# Shaping a minibinder against SarT

The target was the HTH-type transcriptional regulator SarT from *Staphylococcus aureus*.

Target sequence: MNDLKSKSNIKLMKRVLTTYELRKYLKKYFCLTLDNYLVLAYLDVFKNDEGKYFMRDIISYIGIDQSRIVKSVKELSKKGYLNKCRDPHDSRNVIIVVSVKQHNYIKNLLSEININET

Starting minibinder: GLEERAEALLAEKAALKRRFKALLEKYKNPSSPSEDTEKRKKFHKEAGKIKKELEEVLEELEEVAEAAQ

The predicted pose of the binder on its target:
Amino acid sequence: MNDLKSKSNIKLMKRVLTTYELRKYLKKYFCLTLDNYLVLAYLDVFKNDEGKYFMRDIISYIGIDQSRIVKSVKELSKKGYLNKCRDPHDSRNVIIVVSVKQHNYIKNLLSEININET
Amino acid sequence: GLEERAEALLAEKAALKRRFKALLEKYKNPSSPSEDTEKRKKFHKEAGKIKKELEEVLEELEEVAEAAQ
Repeated sequence: MNDLKSKSNIKLMKRVLTTYELRKYLKKYFCLTLDNYLVLAYLDVFKNDEGKYFMRDIISYIGIDQSRIVKSVKELSKKGYLNKCRDPHDSRNVIIVVSVKQHNYIKNLLSEININET
Repeated sequence: GLEERAEALLAEKAALKRRFKALLEKYKNPSSPSEDTEKRKKFHKEAGKIKKELEEVLEELEEVAEAAQ
């Protein structure tokens, strides 16, 4: 009987549908994409005292196309969540800079997003 | 009993989530850094009340779950 394959497909399908529900929620109420969310969540999870992050580390951790992360960072910068600059010691490196004020905005935003998930 | 208390707490949790969605509809993208400061302050005050009530409900649900073990 193929019942195990059907149960596995149902579980995976529901997980994917839950992700699409989050995508709709983010867009409708927060004007954010899933890629935007992943970048913001990374900055909160890996918060450091300097508020500085290498673009390459964000790309490596999230594991989706580099062009999508770059686009998302640009969008978030325009929205005021973060800034980017070139490493003054190695201009090949893009650095994401998050001020204390910006971090507080990110923290509050993520807590509001998470209300629907608790 | 414990089951009836759990059901009431789950209903309260669902109601708080509905209140939060209604708040989001009222204030439309209120957490944006570029949002008007007064509108954002009002949203955060109301959202804060909902967050606090939700935290209390979640704590009570954990207590009920532990008591049921």

All structures and binding outcomes here were computed rather than measured.

## The second helix and the connecting loop

The first design carried K51R, in the binder's second helix, where Lys51 had hydrogen-bonded to target Ser111 and rested against Ile115. When assessed, it was predicted to perform about like the starting design, which remained the current lead. Arg51 lay against both of those target residues and bonded to target Asn108 instead. One long, positive side chain apparently stood in for another.

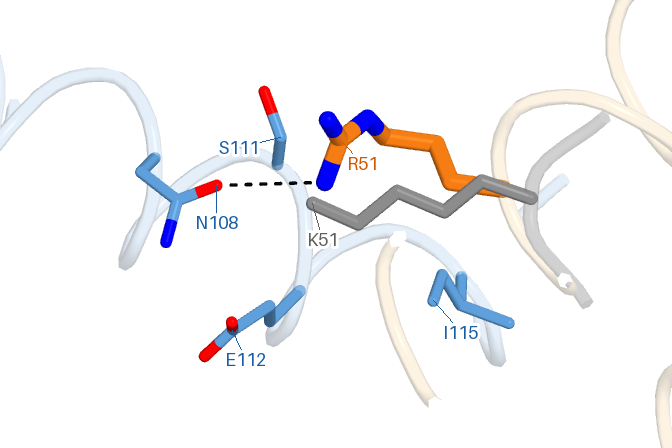
The K51R site, with the old side chain in gray, the new one in orange, and target Asn108, Ser111, Glu112 and Ile115 in blue. Dashes in these pictures mark polar contacts in a single prediction; the description keeps to bonds found in a majority of the models.

K21F/S31F/K51R combined that edit with two phenylalanines. In the first helix, binder Lys21 had grazed target Tyr25 and Asn116; in the loop, binder Ser31 had hydrogen-bonded to target Glu112. Following these edits, the complex showed impaired predicted binding. The ring at 21 met target Tyr25, Tyr29 and Asn116, the ring at 31 met target Phe30, Leu109 and Glu112, and Arg51 formed a salt bridge with that glutamate. However, binder Leu24 lost target Tyr25 and Phe30, so the new packing may have displaced something more useful.

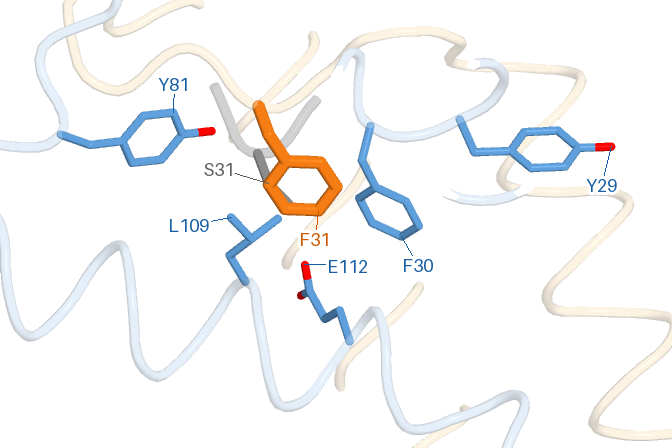
S31F with target Tyr29, Phe30, Tyr81, Leu109 and Glu112.

R40I replaced a second-helix arginine that had both leaned on and hydrogen-bonded to target Tyr105. Relative to the current lead, it made the modelled interaction neither clearly stronger nor weaker, and it was not kept. Ile40 found no lasting partner, but new contacts elsewhere, including a hydrogen bond from binder His44 to target Asn108, may have compensated.

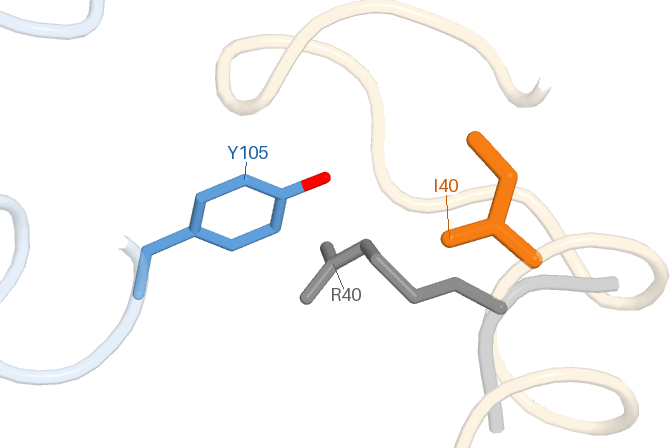
R40I beside target Tyr105.

E25D/P30K/K51R paired the arginine edit with changes in the first helix and loop. Binder Glu25 had formed a salt bridge with target Lys28 and a hydrogen bond with target Tyr29, which binder Pro30 only brushed. In this variant, predicted recognition of the target was better, and it became the current lead. Asp25 kept the hydrogen bond, Lys30 reached target Cys31, and Arg51 lay against target Ile115. Elsewhere, binder Ser34 gained hydrogen bonds to the backbone of target Lys79, and binder Arg40 paired with target Glu112. Removing a rigid proline may have let the loop settle, although no single edit could be credited.

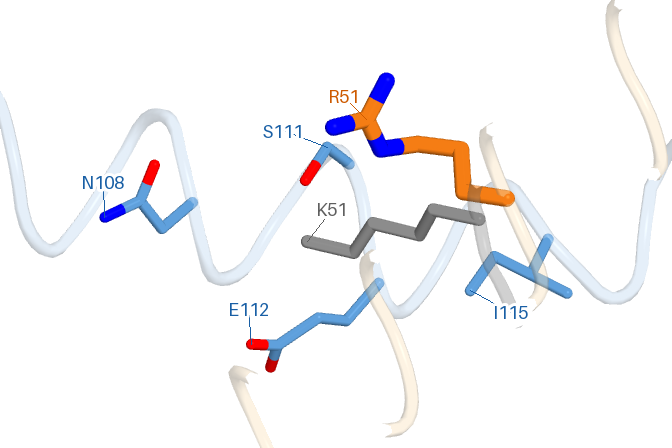
K51R within the triple edit, with target Asn108, Ser111, Glu112 and Ile115.

## The loop and its flanking helices

K21H/N29V/S32P changed binder Lys21, which rested on target Tyr29; binder Asn29, which skimmed target Tyr29 and Phe30; and binder Ser32, which bonded to the backbone of target Lys79. Predicted affinity turned out far lower, and the edits were dropped. The binder could not be placed reliably, leaving no new contacts to interpret. Proline lacks serine's hydroxyl and restricts the backbone, so a disturbed loop was one possible cause.

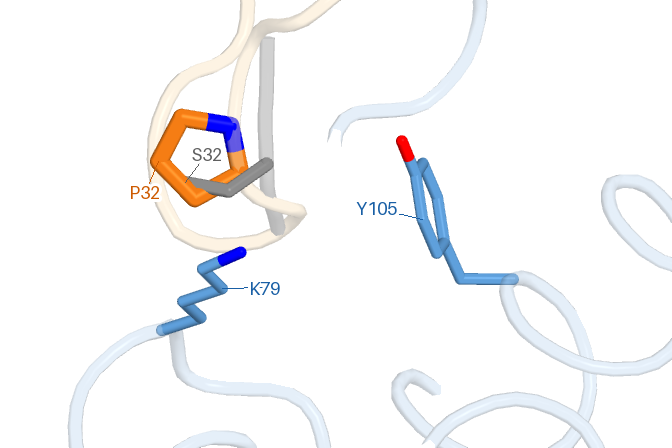
S32P with target Lys79 and Tyr105.

In L24I/N29I/A47W, the lightly engaged Asn29 changed along with a residue in each binder helix. Leu24 had nestled against target Tyr25, Tyr29 and Phe30, while Ala47 had just reached target Glu112 and Ile115. On assessment, the design was predicted to fall far short of the current lead. No dependable binding mode emerged. Reshaping the leucine or crowding tryptophan into an alanine's space could each have spoiled the fit.

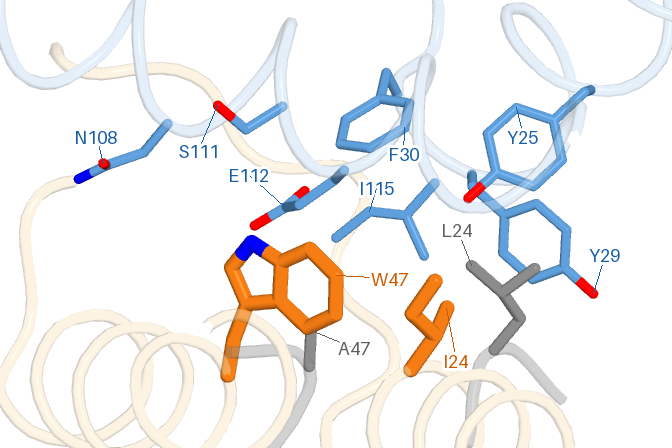
A47W and L24I with target residues including Tyr25, Tyr29, Phe30, Glu112 and Ile115.

N29I/R40F/R51F made three polar binder positions hydrophobic. Asn29 had little contact, but Arg40 had a salt bridge to target Glu112, and Arg51 lay along target Ile115. Following these edits, computed binding was severely impaired, and the design was set aside. Its position on the target was uncertain. Removing positive charge near the target glutamate plausibly contributed, though the earlier lead had tolerated losing Arg40.

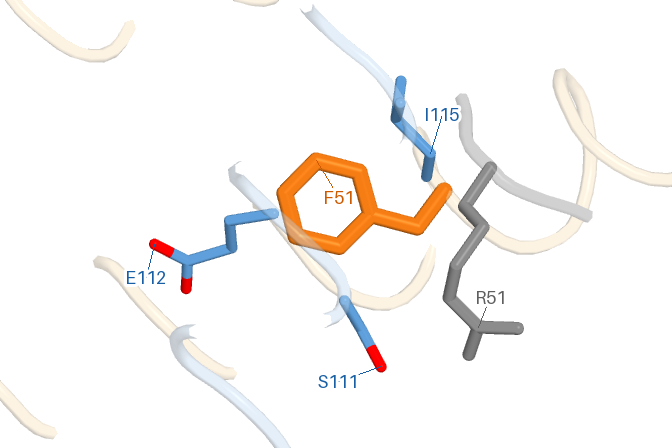
R51F with target Ser111, Glu112 and Ile115.

F20M/K30Q/P33F altered three packing residues of the binder: Phe20 on target Ile115, Lys30 on target Cys31, and Pro33 on target Gly80, Tyr81 and Tyr105. Relative to the current lead, the edits made the predicted interaction much weaker. No trustworthy complex resulted. A compact proline may have suited its niche better than a large ring, but the other two edits could equally have been responsible.

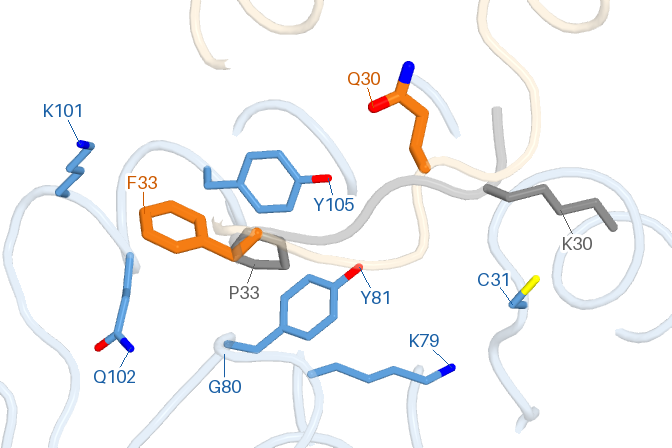
P33F and K30Q with target residues including Cys31, Gly80, Tyr81 and Tyr105.

## The face opposite target Asn108 to Asn116

H44S shortened a second-helix histidine that had hydrogen-bonded to target Asn108 and Glu112 and also pressed against the asparagine. In this variant, modelled recognition of the target was better, making it the current lead. Ser44 kept the same hydrogen-bond partners without the packing contact. A small hydroxyl probably satisfied these polar groups with less crowding than an imidazole ring.

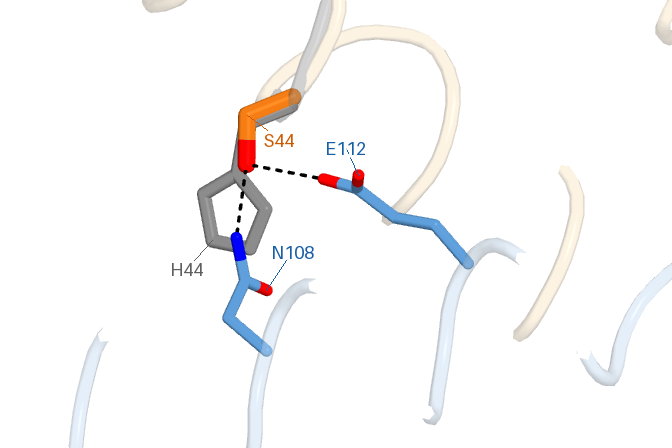
H44S with target Asn108 and Glu112.

F20R/N29V/S32P replaced binder Phe20, now lying against target Ile115 and Asn116, along with the loop's marginal Asn29 and its Ser32, which bonded to target Lys79. Expected affinity turned out much lower, so the current lead stood. There was no reliable arrangement to inspect. A charge beside an isoleucine could have been costly, but N29V/S32P had already appeared in a large loss without F20R.

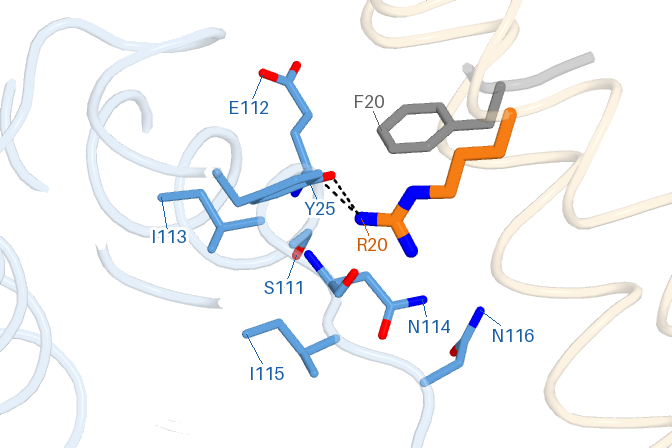
F20R with target residues including Tyr25, Glu112, Ile115 and Asn116.

## Target Lys79 and the aromatic patch

S32L changed only the loop serine that had touched target Lys79 and hydrogen-bonded to its backbone. Once assessed, the binder was predicted to underperform the current lead. Leu32 still touched the lysine, but the hydrogen bond vanished, as did those from binder Ser34 to the same backbone. This suggested that the small, polar serine had helped hold the neighbouring stretch of loop in place.

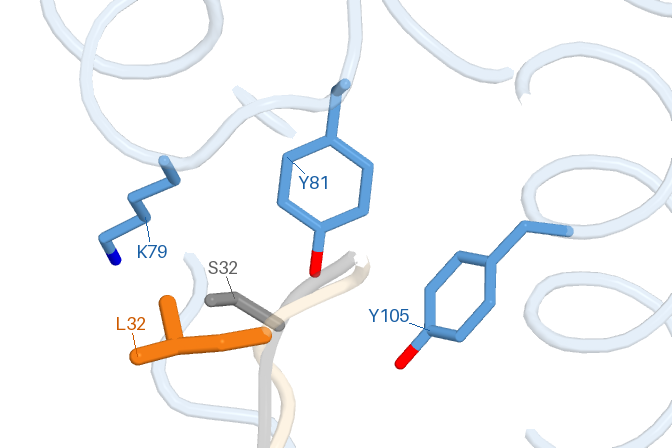
S32L with target Lys79, Tyr81 and Tyr105.

L24I, on its own, exchanged the first-helix leucine resting on target Tyr29 and Phe30 for its isomer. Following the edit, the complex showed greatly impaired predicted binding, and leucine was retained. No convincing placement remained, so contacts could not explain the loss. Isoleucine is similarly hydrophobic but branches closer to the backbone, which suggested that shape mattered against these aromatic rings. This edit alone could have accounted for the earlier L24I/N29I/A47W result.

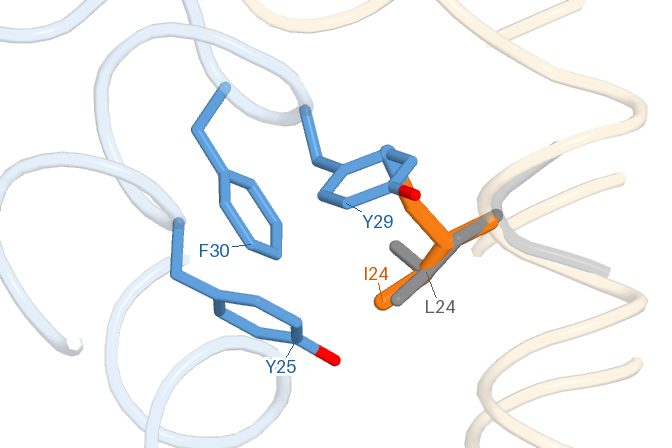
L24I with target Tyr25, Tyr29 and Phe30.

L24F/S34E/L58S put a ring at that same position. It also replaced binder Ser34, bonded to the backbone of target Lys79, and second-helix Leu58, which grazed target Thr118. Relative to the current lead, the computed interaction became far weaker. The binding mode was again unresolved. That fitted a need for leucine's shape at 24, although losing the hydroxyl at 34 offered another explanation.

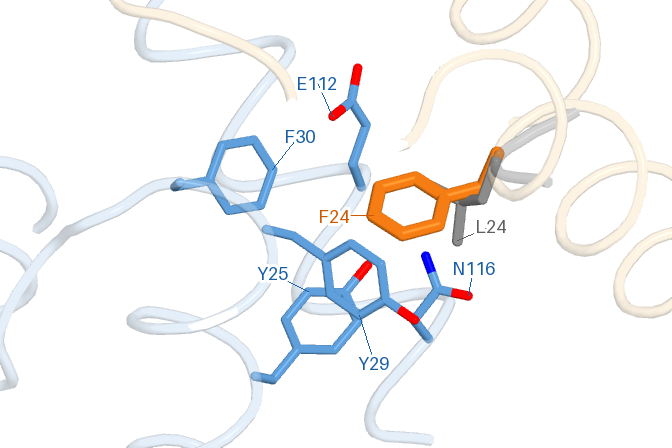
L24F, with the old binder laid onto the new pose, near target Tyr25, Tyr29 and Phe30.

## The first helix, from target Thr118 to Tyr29

K17H/S32Q/S44L changed three hydrogen-bonding binder residues. Lys17 had engaged the backbone of target Thr118, Ser32 that of target Lys79, and Ser44 had bonded to target Asn108 and Glu112. In this variant, predicted recognition was far poorer, and nothing was carried forward. His17 still bonded to the target backbone, at Ile115 and Thr118, but Leu44 could only lean on its polar neighbours. The backbone of Gln32 bonded to target Tyr105, and binder Ser34 lost its hold on target Lys79. Lost polar pairing in the loop and second helix seemed the likeliest cost.

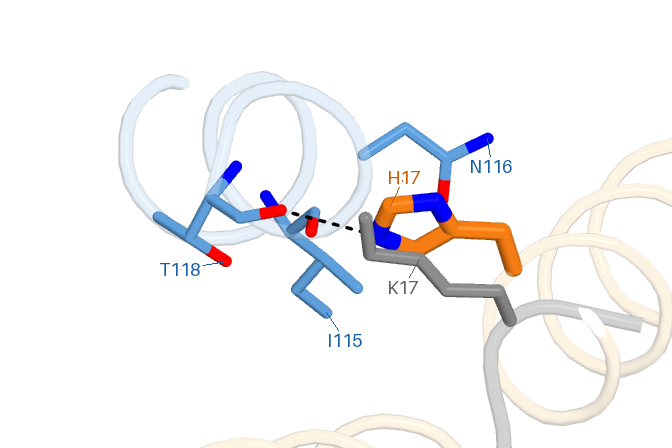
K17H with target Ile115, Asn116 and Thr118.

K13S trimmed a first-helix lysine that made only glancing contact with target Thr118. Computed affinity turned out lower, and the lysine stayed. Ser13 had no stable partner, and binder Ser32 stopped packing against target Lys79, while binder Leu24 and Ser31 gained contacts. These mixed shifts did not clearly explain the decline.

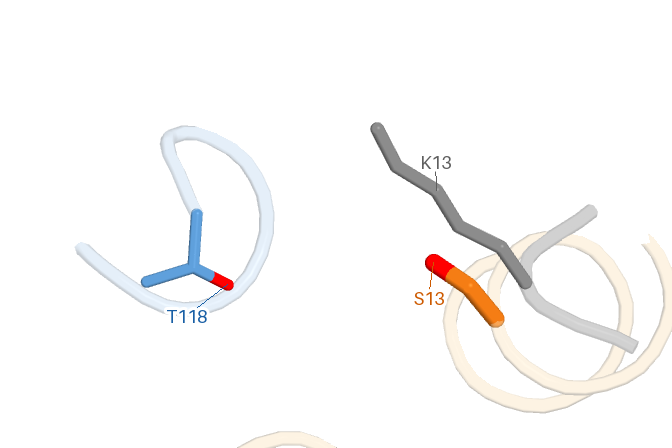
K13S beside target Thr118.

R5E/D25K/N29K redistributed the binder's charges. Arg5 had no persistent contact, Asp25 hydrogen-bonded to target Tyr29, and Asn29 brushed target Tyr29 and Cys31. When assessed, this design was expected to bind less well than the current lead. Glu5 stayed unengaged, both new lysines merely skimmed the target, and binder Ser44 lost its bond to target Asn108. Losing the aspartate's hydrogen bond, or adding positive charge near target Lys28, may also have hurt.

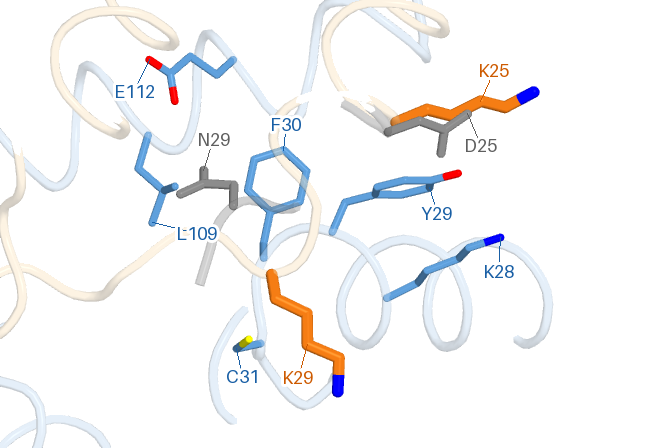
N29K and D25K with target residues including Lys28, Tyr29, Phe30 and Cys31.

K17Y/S32G/A47Y replaced binder Lys17 and Ser32, bonded respectively to the backbones of target Thr118 and Lys79, and binder Ala47, at the edge of target Glu112 and Ile115. Following these edits, modelled binding was sharply impaired, leaving the current lead in place. No credible docking was found. Glycine may have loosened the loop, or either tyrosine may have been too bulky.

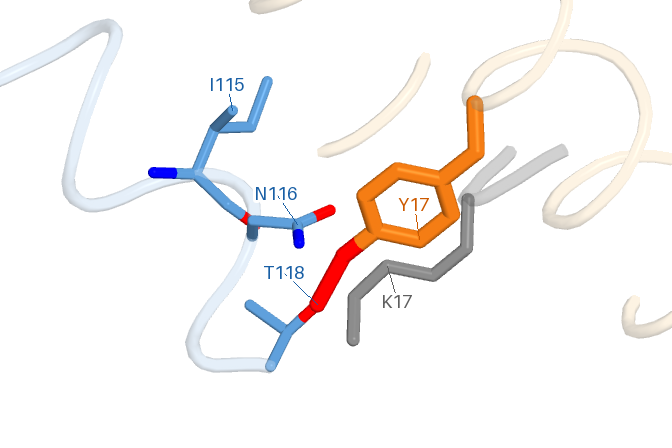
K17Y with target Ile115, Asn116 and Thr118.

K21F/S31F/A47V revisited the two phenylalanines, now with valine at 47. Binder Lys21 had lain against and hydrogen-bonded to target Tyr29, Ser31 had grazed target Tyr81 and Tyr105, and Ala47 had scarcely reached target Glu112 and Ile115. Relative to the current lead, the edits made the predicted interaction slightly stronger, and they were kept. Phe21 spanned target Tyr25, Tyr29 and Asn116, Val47 met target Glu112, and Phe31 only brushed target Tyr105. Added packing at 21 and 47 may have supplied the small gain. The same phenylalanines had accompanied a loss earlier, so any benefit from them appeared to depend on context.

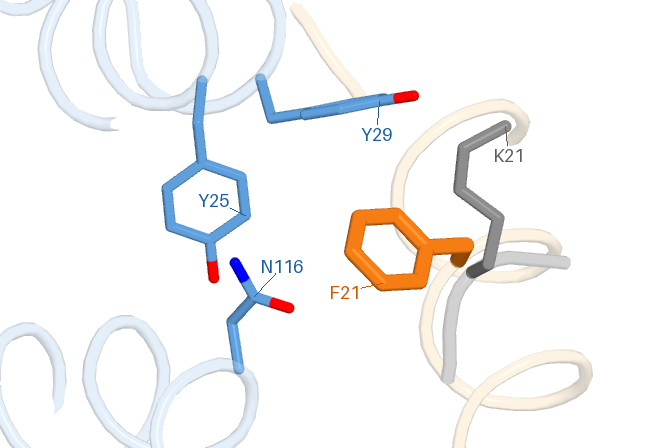
K21F with target Tyr25, Tyr29 and Asn116.

## The whole interface

The best design overall carried K21F/E25D/P30K/S31F/H44S/A47V/K51R. It was predicted to bind far better than the start, with moderate confidence in its modelled interface.

Final sequence: GLEERAEALLAEKAALKRRFFALLDKYKNKFSPSEDTEKRKKFSKEVGKIRKELEEVLEELEEVAEAAQ

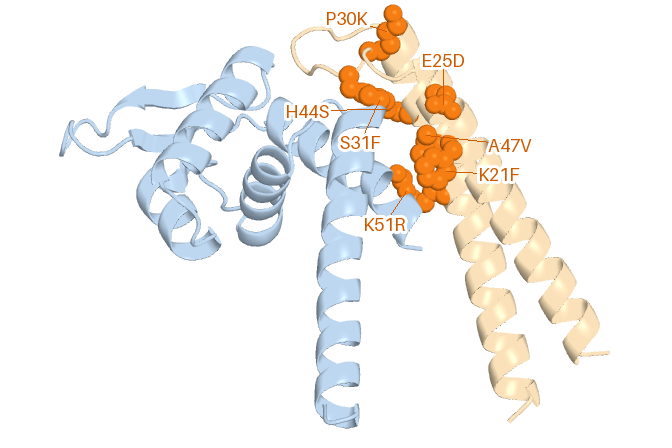
The whole final complex, with the target in pale blue, the binder in pale orange, and side chains differing from the start as orange spheres.

In the binder's first helix, the predictions favored a hydrophobic face: Leu24 against target Tyr29 and Phe30, Phe20 against target Ile115 and, more tentatively, Phe21 across target Tyr25 and Tyr29. They also favored keeping lysines at 13 and 17, near target Thr118.

In the loop, they favored compact Pro33 against target Gly80, Tyr81 and Tyr105, flanked by serines at 32 and 34 beside the backbone of target Lys79. In the second helix, they favored a small hydrogen-bonding residue at 44 for target Asn108 and Glu112. The best design also placed Arg40 against target Tyr105 and Glu112, Phe43 and Val47 against that glutamate, and Arg51 at target Ser111, though none was shown to be essential.

The clearest things to avoid, each predicted to weaken binding as a single edit, were isoleucine at 24, leucine at 32 and serine at 13. Proline at 32, large aromatics at 47 and replacements of binder Phe20 or Asn29 appeared only in losing combinations, so the case against each remained less certain.